Mutating an antibody Fv against a HicA-related toxin-antitoxin protein

The target is a HicA-related toxin-antitoxin protein from Hyphomicrobiales, and the binder is an antibody Fv, a VH domain paired with a VL domain. Residues are numbered sequentially along each chain.

Target sequence: MPLPGEDAGAPVPMSSKRLEKMRTNPRNDWTIEDIVKVCRDLGMNCHRPSSGSHYTVSSGFLVGALTVPYKRPIKPVYIRQLVSLADAHVRASSGGAGE

Starting binder: VH: EVQLQQSGAELVKPGASVKLSCKASGYTFTRSYMHWVKQRPGRGLEWIGRIIPLNGNTKYNEKFKSKATLTVDKPSSTAYMQLSSLTSEDSAVYYCARSTYYNPQDIAYWGQGTTLTVSS VL: QAVVTQESALTTSPGETVTLTCRSSTGAIDEADYANWVQEKPDHLFTGLIGGISNRLPGVPARFSGSLIGNKAALTITGAQTEDEAIYFCALSYDEQWVFGGGTKLTVL

Structure prediction before any mutation:
Amino acid sequence: MPLPGEDAGAPVPMSSKRLEKMRTNPRNDWTIEDIVKVCRDLGMNCHRPSSGSHYTVSSGFLVGALTVPYKRPIKPVYIRQLVSLADAHVRASSGGAGE
Amino acid sequence: EVQLQQSGAELVKPGASVKLSCKASGYTFTRSYMHWVKQRPGRGLEWIGRIIPLNGNTKYNEKFKSKATLTVDKPSSTAYMQLSSLTSEDSAVYYCARSTYYNPQDIAYWGQGTTLTVSS
Amino acid sequence: QAVVTQESALTTSPGETVTLTCRSSTGAIDEADYANWVQEKPDHLFTGLIGGISNRLPGVPARFSGSLIGNKAALTITGAQTEDEAIYFCALSYDEQWVFGGGTKLTVL
């Protein structure tokens, strides 16, 4: 008998080709829209500022957030921080499967 | 099949508290967010807040911060909303709604609603 | 406080294409506003249709699609059916605070 608790639809992918491109090329011409798309791919949150020039990237499964200036191009330091946060998010959202 | 089964209608007096429940089945309870929404006739929908069952973290609409308290019981896959210091303005239908897996901003599945009537 | 505005009512006919719109008082809607579309049928039957602007949610018929049109989020029903007669709500996420529009009553005659 199959275990209950699975989503009714197709599983949401836990991978992002854009994230992998960011990992290998953090100096590329990345935009805040690219960051939003990565967050969408992985189930992370990216929120428009109520004022100011910074977006907030976070995960409901992690403590803390990344604050990213929206000025194009996004500096590589923020892209590397996004990659690190995304990797932690993927691990945390798996709920320790197999442990 | 995903189901959100909400508790039955409540008739309560002003000043009391009530705890509404939303029992989830057909999915992994800890892999999505649970939202709560208020509906009054002619007033549309108001988002109350959400809870993340995996870790218990909550976020509230500022309007409801002192009114509503969201909790979960992971063993029973049940989300709860307690409403305190009830007034006639709290008379409404209340819904739980869950996000899809991994997309906390996609609100897909809704419960059948619980009618709360606050009457002296 | 953000206000989300929708048409109060629209009328269409079976087989027609109809577009419902959703506007934010704070400015143009984009991907970070995560527009959702939700259908309410009698009695209090709510079904999520679209999340994240354009993501069709599980079990939703292909005739429903979401998009951005100008500064607005849009729900398009391509080939409306009589069973699509309902109230349609738009919701926007504003710094993880959700705000619903007033709903559009769609009549299919």
């Amino acid at each position: 008998m199959p275990l209950p608790g699975e989503d009714a639809g197709a599983p949401v992918p836990m991978s992002s080709k854009r994230l992998e491109k960011m990992r290998t090329n953090p100096r590329n011409d990345w935009t805040i829209e690219d960051i939003v798309k990565v967050c969408r791919d992985l189930g992370m949150n990216c929120h428009r500022p109520s004022s100011g020039s910074h977006y907030t990237v976070s995960s409901g499964f992690l403590v803390g957030a990344l604050t990213v200036p929206y000025k194009r191009p996004i500096k590589p330091v923020y892209i590397r921080q996004l990659v690190s946060l995304a990797d932690a998010h993927v691990r945390a959202s798996s709920g320790g499967a197999g442990e | 099949e995903v189901q959100l089964q909400q508790s039955g209608a409540e008739l309560v007096k002003p000043g009391a508290s009530v705890k509404l429940s939303c029992k989830a089945s057909g999915y992994t309870f800890t892999r999505s967010y649970m939202h709560w929404v208020k509906q009054r006739p002619g007033r549309g929908l108001e988002w109350i807040g959400r809870i993340i069952p995996l870790n218990g973290n909550t976020k509230y609409n500022e309007k409801f911060k002192s009114k509503a308290t969201l909790t979960v019981d992971k063993p029973s896959s049940t989300a709860y909303m307690q409403l305190s210091s009830l007034t006639s303005e709290d008379s409404a239908v209340y819904y739980c709604a869950r996000s899809t897996y991994y997309n906390p901003q996609d609100i897909a599945y809704w419960g059948q609603g619980t009618t709360l009537t606050v009457s002296s | 406080q953000a206000v989300v505005t929708q048409e109060s009512a629209l009328t269409t006919s079976p087989g027609e294409t109809v577009t419902l719109t959703c506007r934010s008082s704070t400015g143009a809607i984009d991907e970070a506003d995560y527009a959702n579309w939700v259908q309410e049928k009698p009695d209090h039957l709510f079904t999520g249709l679209i999340g994240g602007i354009s993501n069709r949610l599980p079990g939703v018929p292909a005739r429903f699609s979401g998009s951005l049109i100008g500064n607005k989020a849009a729900l398009t029903i391509t080939g409306a059916q009589t069973e699509d007669e309902a109230i349609y709500f738009c919701a926007l996420s504003y710094d993880e605070q959700w705000v619903f529009g007033g709903g559009t009553k769609l009549t299919v005659l």

Every structure, contact and binding outcome described here was computed by a structure prediction model; none was measured in the laboratory.

The first mutant combined VH Leu54Arg in CDR-H2, VH Asn103Tyr in CDR-H3 and VL Tyr34Ser in CDR-L1. Once these were made, the binder was predicted to bind the target more loosely, so the starting design remained the running best. VL Tyr34 had packed against target Cys46 and hydrogen-bonded to its backbone, whereas Ser34 held nothing steadily. VH Arg54 still lay against target Phe61, as Leu54 had, and VH Tyr103 gained packing on target Arg40. The backbone hydrogen bond between VH Tyr102 and target Gly43 was lost. Serine is too small to replace a tyrosine ring, which may explain part of the result, but the three mutations were not separated.

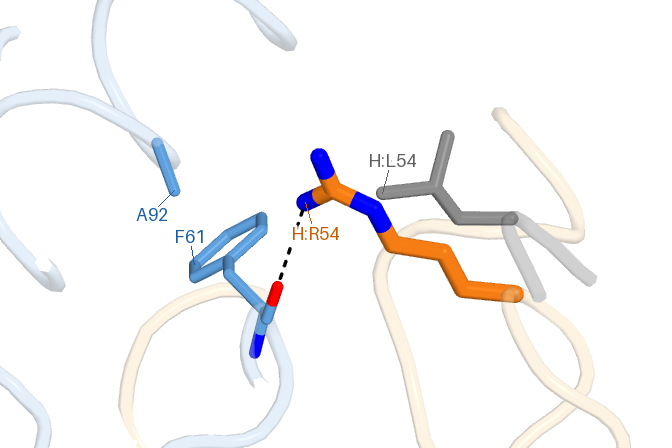
Close-up of VH Leu54Arg near target Phe61 and Ala92, with the old side chain in gray, the new one in orange and the target's residues in blue. Dashes in these pictures mark polar contacts in a single prediction; the text goes by what most predictions agree on, which may be fewer bonds.

The next mutant carried VH Tyr27Phe in CDR-H1 and VH Tyr102Val in CDR-H3. With both in place, binding was predicted to rise, and both were carried forward. Val102 kept its packing on target Met14 and its backbone hydrogen bond with target Gly43, but let go of target Val12. Phe27, like Tyr27, only grazed the target near Asp7. The binder also shifted: VH Tyr101 gave up packing on target Glu6 and a backbone hydrogen bond to Asp7, and gained packing on Phe61 and Ser93. VH Arg98 lost its salt bridge with Asp7. The new aromatic contact between Tyr101 and Phe61 may have helped, though neither mutation can be credited alone.

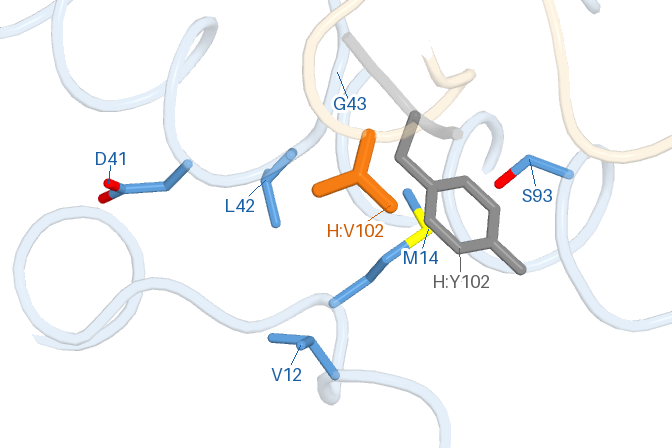
Close-up of VH Tyr102Val with target Val12, Met14, Asp41, Leu42, Gly43 and Ser93.

A mutant with VH Gly26Ser in CDR-H1 and VH Pro104Glu in CDR-H3 was built from the running best. Toward the target, it was predicted to be the weaker binder, and neither mutation was kept. Pro104 had packed on target Gly43; Glu104 formed a backbone hydrogen bond with Gly43 and packed on Asn45. Ser26 merely brushed Asp7. In the shifted pose VH Arg31 gained contacts with target Ser93, Ser94 and Gly95, but VH Tyr101 lost Phe61 and Ser93, and VH Asp106 lost its salt bridge with Arg40. Losing that pairing of opposite charges probably cost more than the new contacts returned.

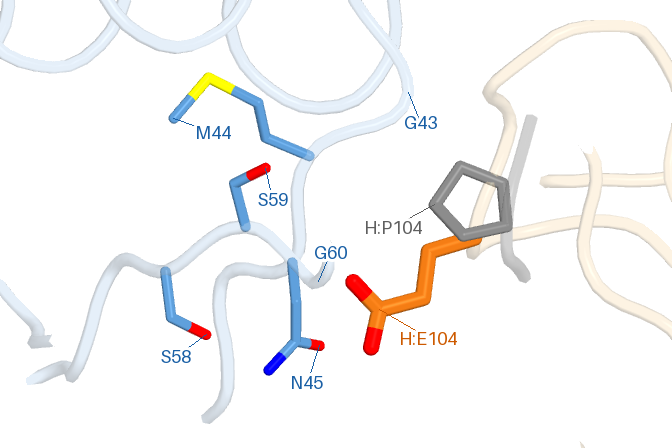
Close-up of VH Pro104Glu with target Gly43, Met44, Asn45, Ser58, Ser59 and Gly60.

VH Gly26Thr in CDR-H1 and VL Tyr34Asp in CDR-L1 came together. Once they were made, the binder was predicted to bind the target far more loosely, and the running best was unchanged. Gly26 had made no steady contact, while VL Tyr34 had packed on target Arg40 and Cys46 and hydrogen-bonded to the backbone of Cys46. The model could not place this mutant reliably, so its new contacts cannot be read. One plausible reason is that aspartate, small and without a ring, could not cover the surface that Tyr34 had covered.

Another mutant had VH Thr28Tyr in CDR-H1 and VL Asp95Met in CDR-L3. With the pair in place, binding was predicted to stay about level, and neither was carried forward. Thr28 had only grazed target Glu6, Asp7 and Glu99, whereas Tyr28 packed on Pro11. VL Met95 packed on His47, which Asp95 had scarcely reached. Meanwhile VH Tyr101 exchanged Phe61 and Ser93 for Pro11, VH Asn103 gained packing on Arg40, and VL Ala32 lost Tyr55. The gains and losses may simply have cancelled.

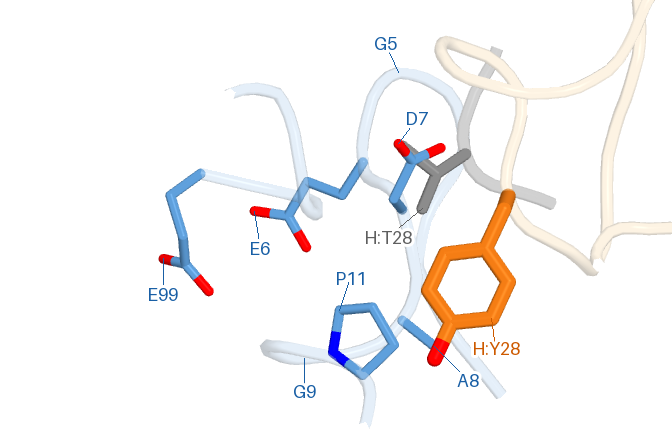
Close-up of VH Thr28Tyr with target Gly5, Glu6, Asp7, Ala8, Gly9, Pro11 and Glu99.

VH Tyr101Met, in CDR-H3, was built alone from the running best. Toward the target, it was predicted to be the stronger binder, and the mutation was carried forward. Met101 packed on the same three target residues as Tyr101 had: Met14, Phe61 and Ser93. The one other change was that VH Asn55 now packed on Phe61 too. Methionine is hydrophobic and flexible, which probably suits this largely nonpolar patch, although the contacts explain the gain only in part.

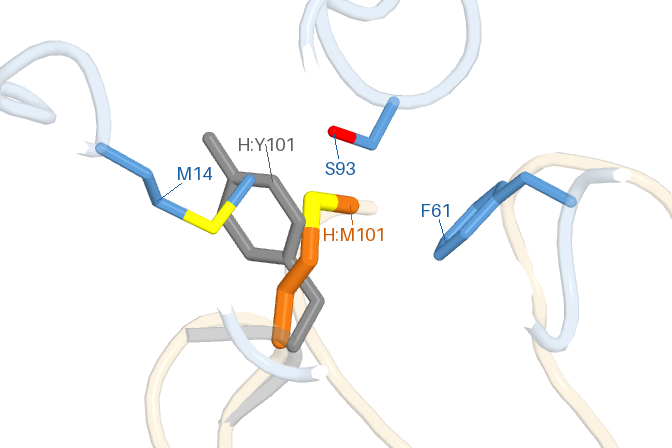
Close-up of VH Tyr101Met with target Met14, Phe61 and Ser93.

The following mutant joined VH Val102Tyr in CDR-H3 to VL Tyr34Asn in CDR-L1. Once both were made, the binder was predicted to bind the target more loosely, so the running best kept Val102 and Tyr34. VH Tyr102 still packed on target Met14 but lost the backbone hydrogen bond with Gly43. VL Asn34 hydrogen-bonded to Arg40, in place of Tyr34's packing there and its hydrogen bond to the backbone of Cys46. VH Met101 also lost Met14, and VH Asn55 lost Phe61, while VL Glu96 gained a hydrogen bond to Ser58. Asparagine offers much less surface than tyrosine, a likely contributor, but the two mutations were not tested apart.

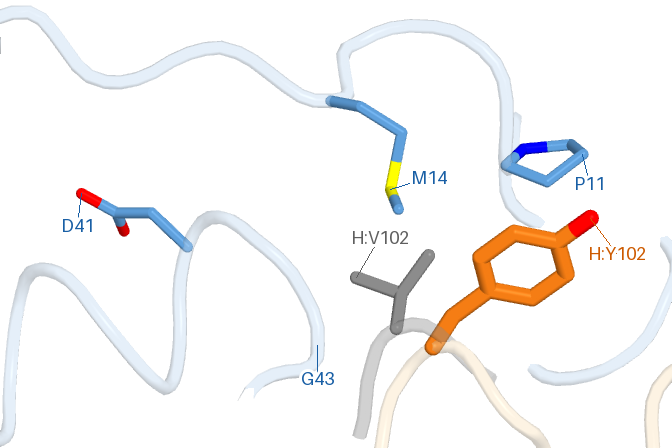
Close-up of VH Val102Tyr with target Pro11, Met14, Asp41 and Gly43.

Three mutations were then combined: VH Tyr33Ala in CDR-H1, VH Asn55Asp in CDR-H2 and VL Glu96Leu in CDR-L3. With them in place, binding was predicted to fall far, and none was kept. Tyr33 had lain lightly against target Gly43, Gly60 and Phe61. Asn55 had hydrogen-bonded to the backbone of Gly60 and packed on Phe61, and VL Glu96 had packed on Asn45. No trustworthy pose emerged for the mutant, so the replacements' contacts are unknown. Leucine cannot make the polar contacts open to glutamate, and alanine has no ring; either loss may have mattered.

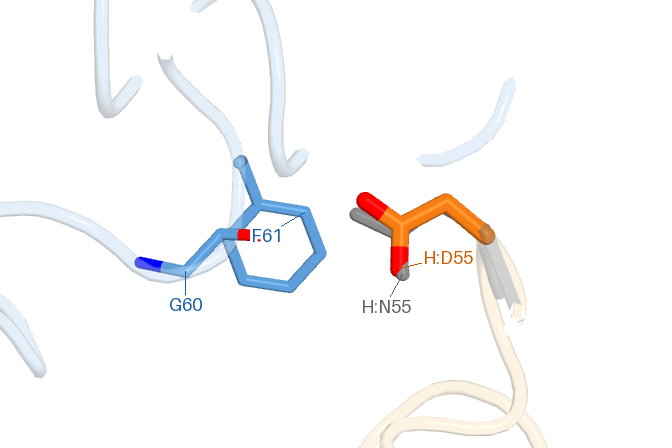
Close-up of VH Asn55Asp, laid onto the earlier design's pose, with target Gly60 and Phe61.

A mutant with VH Thr28His in CDR-H1, VH Leu54Phe in CDR-H2 and VH Val102Tyr in CDR-H3 was built from the running best. Toward the target, it was predicted to be the stronger binder, and all three mutations were carried forward. His28 packed on target Gly5 and Glu6 and hydrogen-bonded to the backbone of Gly5, where Thr28 had held nothing steadily. Phe54 packed on Phe61, as Leu54 had. Tyr102, the starting residue restored, only grazed Val12, Gly43 and Ser93. In the new pose VH Tyr33 hydrogen-bonded to Asn45 and to the backbone of Gly60, and VH Arg98 regained its salt bridge with Asp7. These polar contacts probably outweighed the packing lost by VH Arg31, Ile52 and Asn55, but the credit cannot be divided.

VL Asp30Ile, in CDR-L1, was tested alone. Once it was made, the binder was predicted to bind the target more loosely, and the running best kept Asp30. Asp30 had formed a salt bridge with target Arg48, despite sitting near the like-charged Glu33. Ile30 packed on Arg48 but carried no charge to pair with it. Nearby, VL Ala32 lost its packing on Arg48 and their backbone hydrogen bond, and VH Gln105 lost packing on His47. The missing negative charge is the likeliest reason.

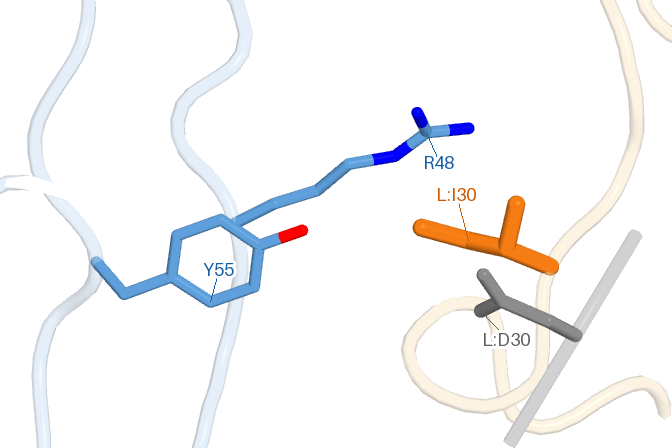
Close-up of VL Asp30Ile with target Arg48 and Tyr55.

VH Tyr102Arg, in CDR-H3, was also a single mutation. With it in place, binding was predicted to stay about level, and it was not carried forward. Tyr102 had only grazed the target; Arg102 packed on Met14 and hydrogen-bonded to the backbone of Asp41. Elsewhere VH His28 lost its packing on Glu6, and VL Glu96 lost Asn45. These losses may have offset what the longer, charged side chain gained.

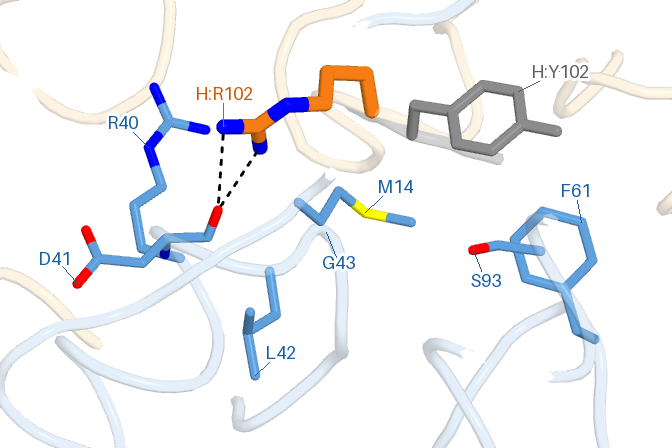
Close-up of VH Tyr102Arg with target Met14, Arg40, Asp41, Leu42, Gly43, Phe61 and Ser93.

A mutant pairing VH Tyr33Glu in CDR-H1 with VH Phe54Leu in CDR-H2 was built from the running best. Toward the target, it was predicted to be far the weaker binder, and both mutations were dropped. Tyr33's hydrogen bonds to target Asn45 and the backbone of Gly60 vanished, and Glu33 held nothing steadily. Leu54 still packed on Phe61. In the shifted pose VH Ile52, Asn57 and Asn103 gained contacts, but VH Arg98 lost its salt bridge with Asp7, and VH Met101 lost Gly60 and Phe61. The loss of Tyr33's contacts probably weighed heavily, though Phe54Leu may have contributed.

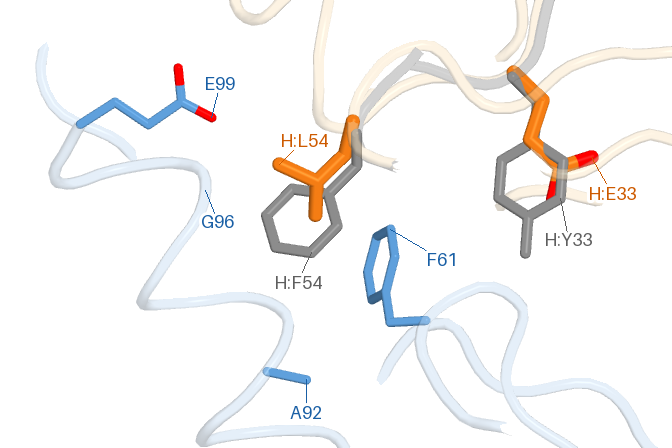
Close-up of VH Phe54Leu and VH Tyr33Glu, with the old binder laid onto the new pose, near target Phe61, Ala92, Gly96 and Glu99.

The next combination was VH Tyr102Lys in CDR-H3, VL Asp30Ala in CDR-L1 and VL Asn55Phe in CDR-L2. Once all three were made, the binder was predicted to bind the target more loosely, and none was kept. Lys102 made only light contacts, as Tyr102 had. VL Phe55 packed on target Arg40, which Asn55 had merely grazed. VL Ala30 lost the salt bridge with Arg48, and VL Ala32 again lost its contacts there. VH Gln105 lost a hydrogen bond to Arg40, while VL Glu96 gained one to Asn45. Removing Asp30's charge is a reasonable explanation, since Asp30Ile alone had also weakened predicted binding.

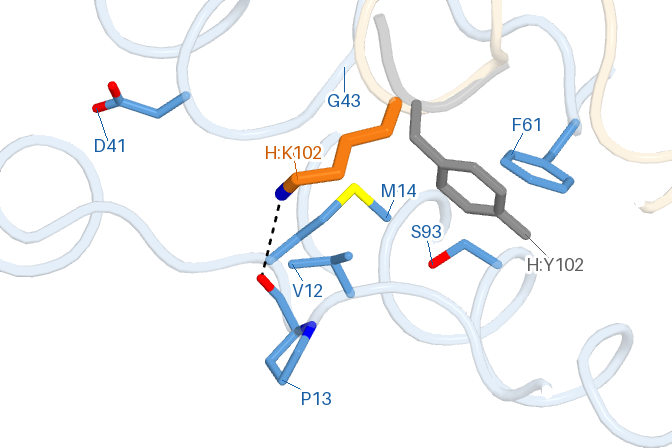
Close-up of VH Tyr102Lys with target Val12, Pro13, Met14, Asp41, Gly43, Phe61 and Ser93.

VL Pro58Arg, in CDR-L2, was made alone. With it in place, binding was predicted to stay about level, and the running best kept Pro58. Pro58 had no steady contact with the target, whereas Arg58 formed a salt bridge with Asp7. VH His28 lost its packing on Glu6. That loss may have offset the new pairing, but the contacts do not settle the matter.

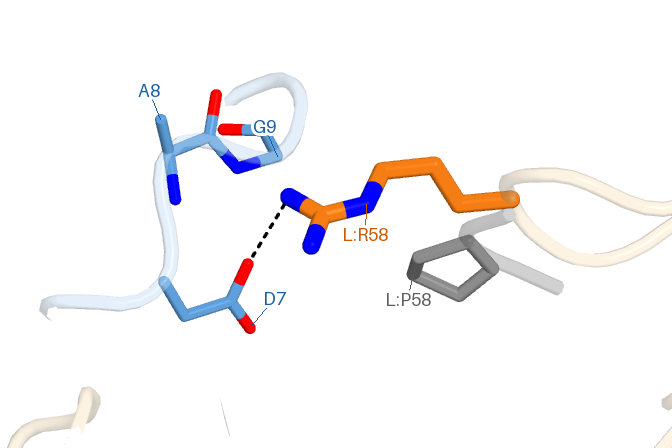
Close-up of VL Pro58Arg with target Asp7, Ala8 and Gly9.

A mutant with VH Asn103Tyr in CDR-H3, VL Asp33Glu in CDR-L1 and VL Gly51Asp in the framework was built from the running best. Toward the target, it was predicted to be the weaker binder, and no mutation was kept. Tyr103 packed on target Met1, Pro2, Leu3 and Pro4 and hydrogen-bonded to the backbone of Pro2; Asn103 had only grazed Ala10. VL Glu33 preserved the packing and salt bridge with Arg48, and VL Asp51 touched the target lightly. As the pose shifted, VH His28 and Arg31 gained hydrogen bonds, but His28 lost Glu6 and VH Gln105 lost its hydrogen bond to Asn45. With so much gained, the contacts do not clearly explain the result.

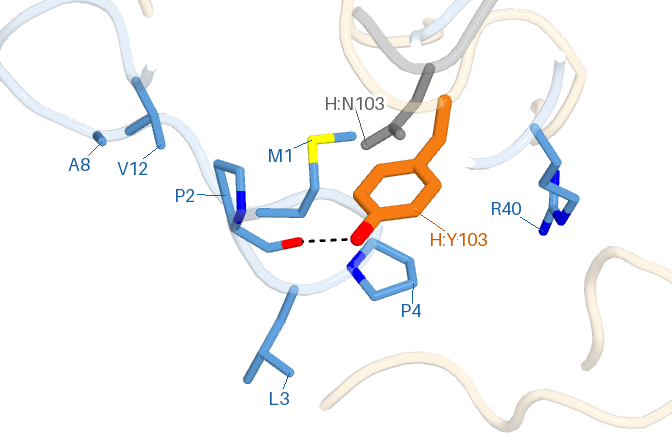
Close-up of VH Asn103Tyr with target Met1, Pro2, Leu3, Pro4, Ala8, Val12 and Arg40.

VH Arg31Trp in CDR-H1 was combined with VH Met101Thr and VH Asp106Gln in CDR-H3. Once these were made, the binder was predicted to bind the target far more loosely, and all three were discarded. Trp31 packed on target Ala10, Pro11 and Phe61 but gave up Arg31's hydrogen bond to the backbone of Ser93. Thr101 kept Phe61 and lost Gly60. Gln106 touched nothing steadily where Asp106 had held Arg40 in a salt bridge, and VH Tyr33 lost both its hydrogen bonds. Glutamine has no charge to pair with arginine, one probable cause among several.

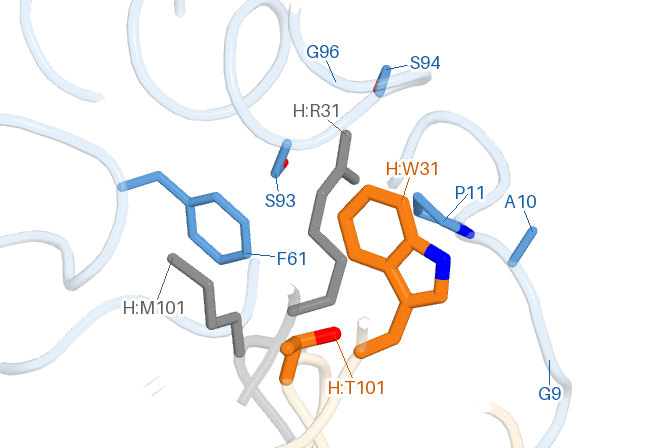
Close-up of VH Arg31Trp and VH Met101Thr with target Gly9, Ala10, Pro11, Phe61, Ser93, Ser94 and Gly96.

Another triple mutant held VH His28Asp and VH Arg31Leu, both in CDR-H1, and VL Asp95Lys in CDR-L3. With these in place, binding was predicted to fall far, and the running best stood. Asp28 packed on target Gly9 instead of Gly5 and Glu6. Leu31 barely reached Pro11, losing Phe61 and the hydrogen bond to the backbone of Ser93. VL Lys95 kept Ser50 but lost Pro49 and the backbone hydrogen bond with Arg48. VH Tyr33 gave up its hydrogen bonds and packed on Phe61. Leucine's side chain cannot hydrogen-bond as arginine's did, which probably accounts for some of the loss.

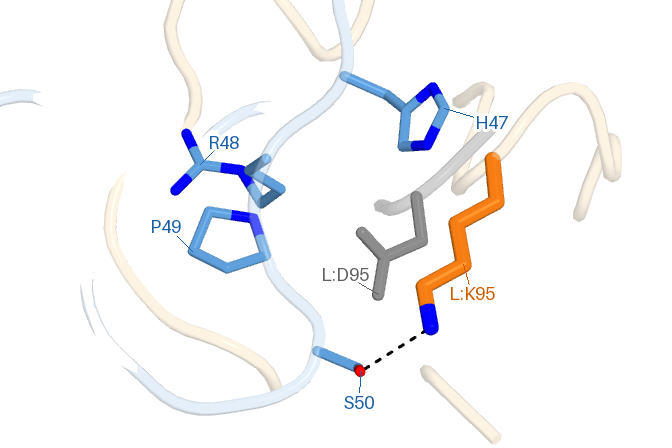
Close-up of VL Asp95Lys with target His47, Arg48, Pro49 and Ser50.

A mutant with VL Ala32Leu in CDR-L1 and VL Tyr94Arg in CDR-L3 was built from the running best. Toward the target, it was predicted to be the weaker binder, and neither mutation was carried forward. Leu32 kept target Val36 and added Cys46 and Tyr55, but lost its packing on Arg48 and their backbone hydrogen bond. Arg94 only grazed His47, where Tyr94 had packed on Arg48 and Ser50. VH Tyr33 again exchanged its hydrogen bonds for packing on Phe61. Arginine shares Arg48's positive charge, so it was probably a poor substitute for tyrosine there.

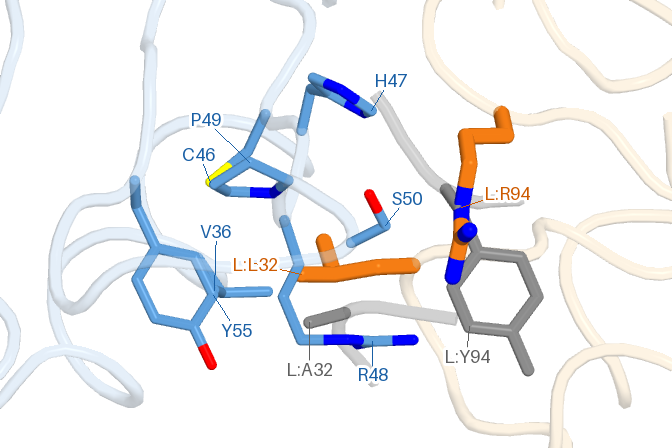
Close-up of VL Ala32Leu and VL Tyr94Arg with target Val36, Cys46, His47, Arg48, Pro49, Ser50 and Tyr55.

The overall best was therefore the mutant that brought in VH Thr28His, Leu54Phe and Val102Tyr. It differs from the starting design at four VH positions, Tyr27Phe, Thr28His, Leu54Phe and Tyr101Met, and its VL is unchanged. It was predicted to bind far more strongly than the starting design.

Final binder: VH: EVQLQQSGAELVKPGASVKLSCKASGFHFTRSYMHWVKQRPGRGLEWIGRIIPFNGNTKYNEKFKSKATLTVDKPSSTAYMQLSSLTSEDSAVYYCARSTMYNPQDIAYWGQGTTLTVSS VL: QAVVTQESALTTSPGETVTLTCRSSTGAIDEADYANWVQEKPDHLFTGLIGGISNRLPGVPARFSGSLIGNKAALTITGAQTEDEAIYFCALSYDEQWVFGGGTKLTVL

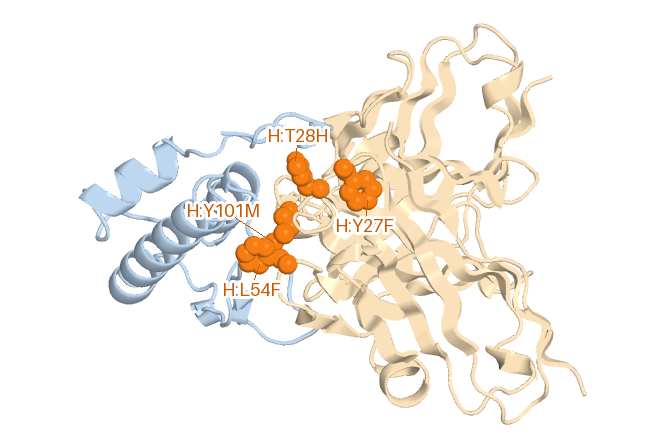
The whole final complex, with the target in pale blue, the binder in pale orange and the side chains that differ from the start shown as orange spheres.

On the VH side, the predictions favor a hydrophobic side chain at position 101, against target Gly60 and Phe61; methionine there is the best-supported choice, because it was tested alone. They also favor phenylalanine at 54, facing Phe61, and histidine at 28, near Gly5 and Glu6, although those two arrived together. Tyr33, Arg31 and Asp106 are best left alone: every mutant that changed one of them was predicted to be far weaker, always with other mutations present. Asp106 supplies the negative charge opposite target Arg40. Position 102 looks tolerant, since valine and tyrosine both appeared in improved mutants and arginine left predicted binding level.

On the VL side, target Arg48 calls for negative charge, and Asp30 is the clearest case. Asp33 pairs with the same arginine, but its one replacement, glutamate, kept the salt bridge in a weaker mutant, so its exact need is unsettled. Tyr34 covers Cys46, and serine, aspartate and asparagine all appeared there in weaker mutants, never alone. Ala32 and Tyr94 also sit against Arg48, and the predictions favor keeping both. Position 95 is less certain: methionine came in a level mutant, lysine in a far weaker one.

What the predictions advise against is uncharged residues at VL 30, small or polar replacements for VL Tyr34, and the loss of Tyr33 or Asp106 in VH. They also caution against counting contacts alone. VH Asn103Tyr gained packing in two mutants that were both weaker, and VL Pro58Arg gained a salt bridge without improving predicted binding. A new contact is worth having only if the rest of the interface holds.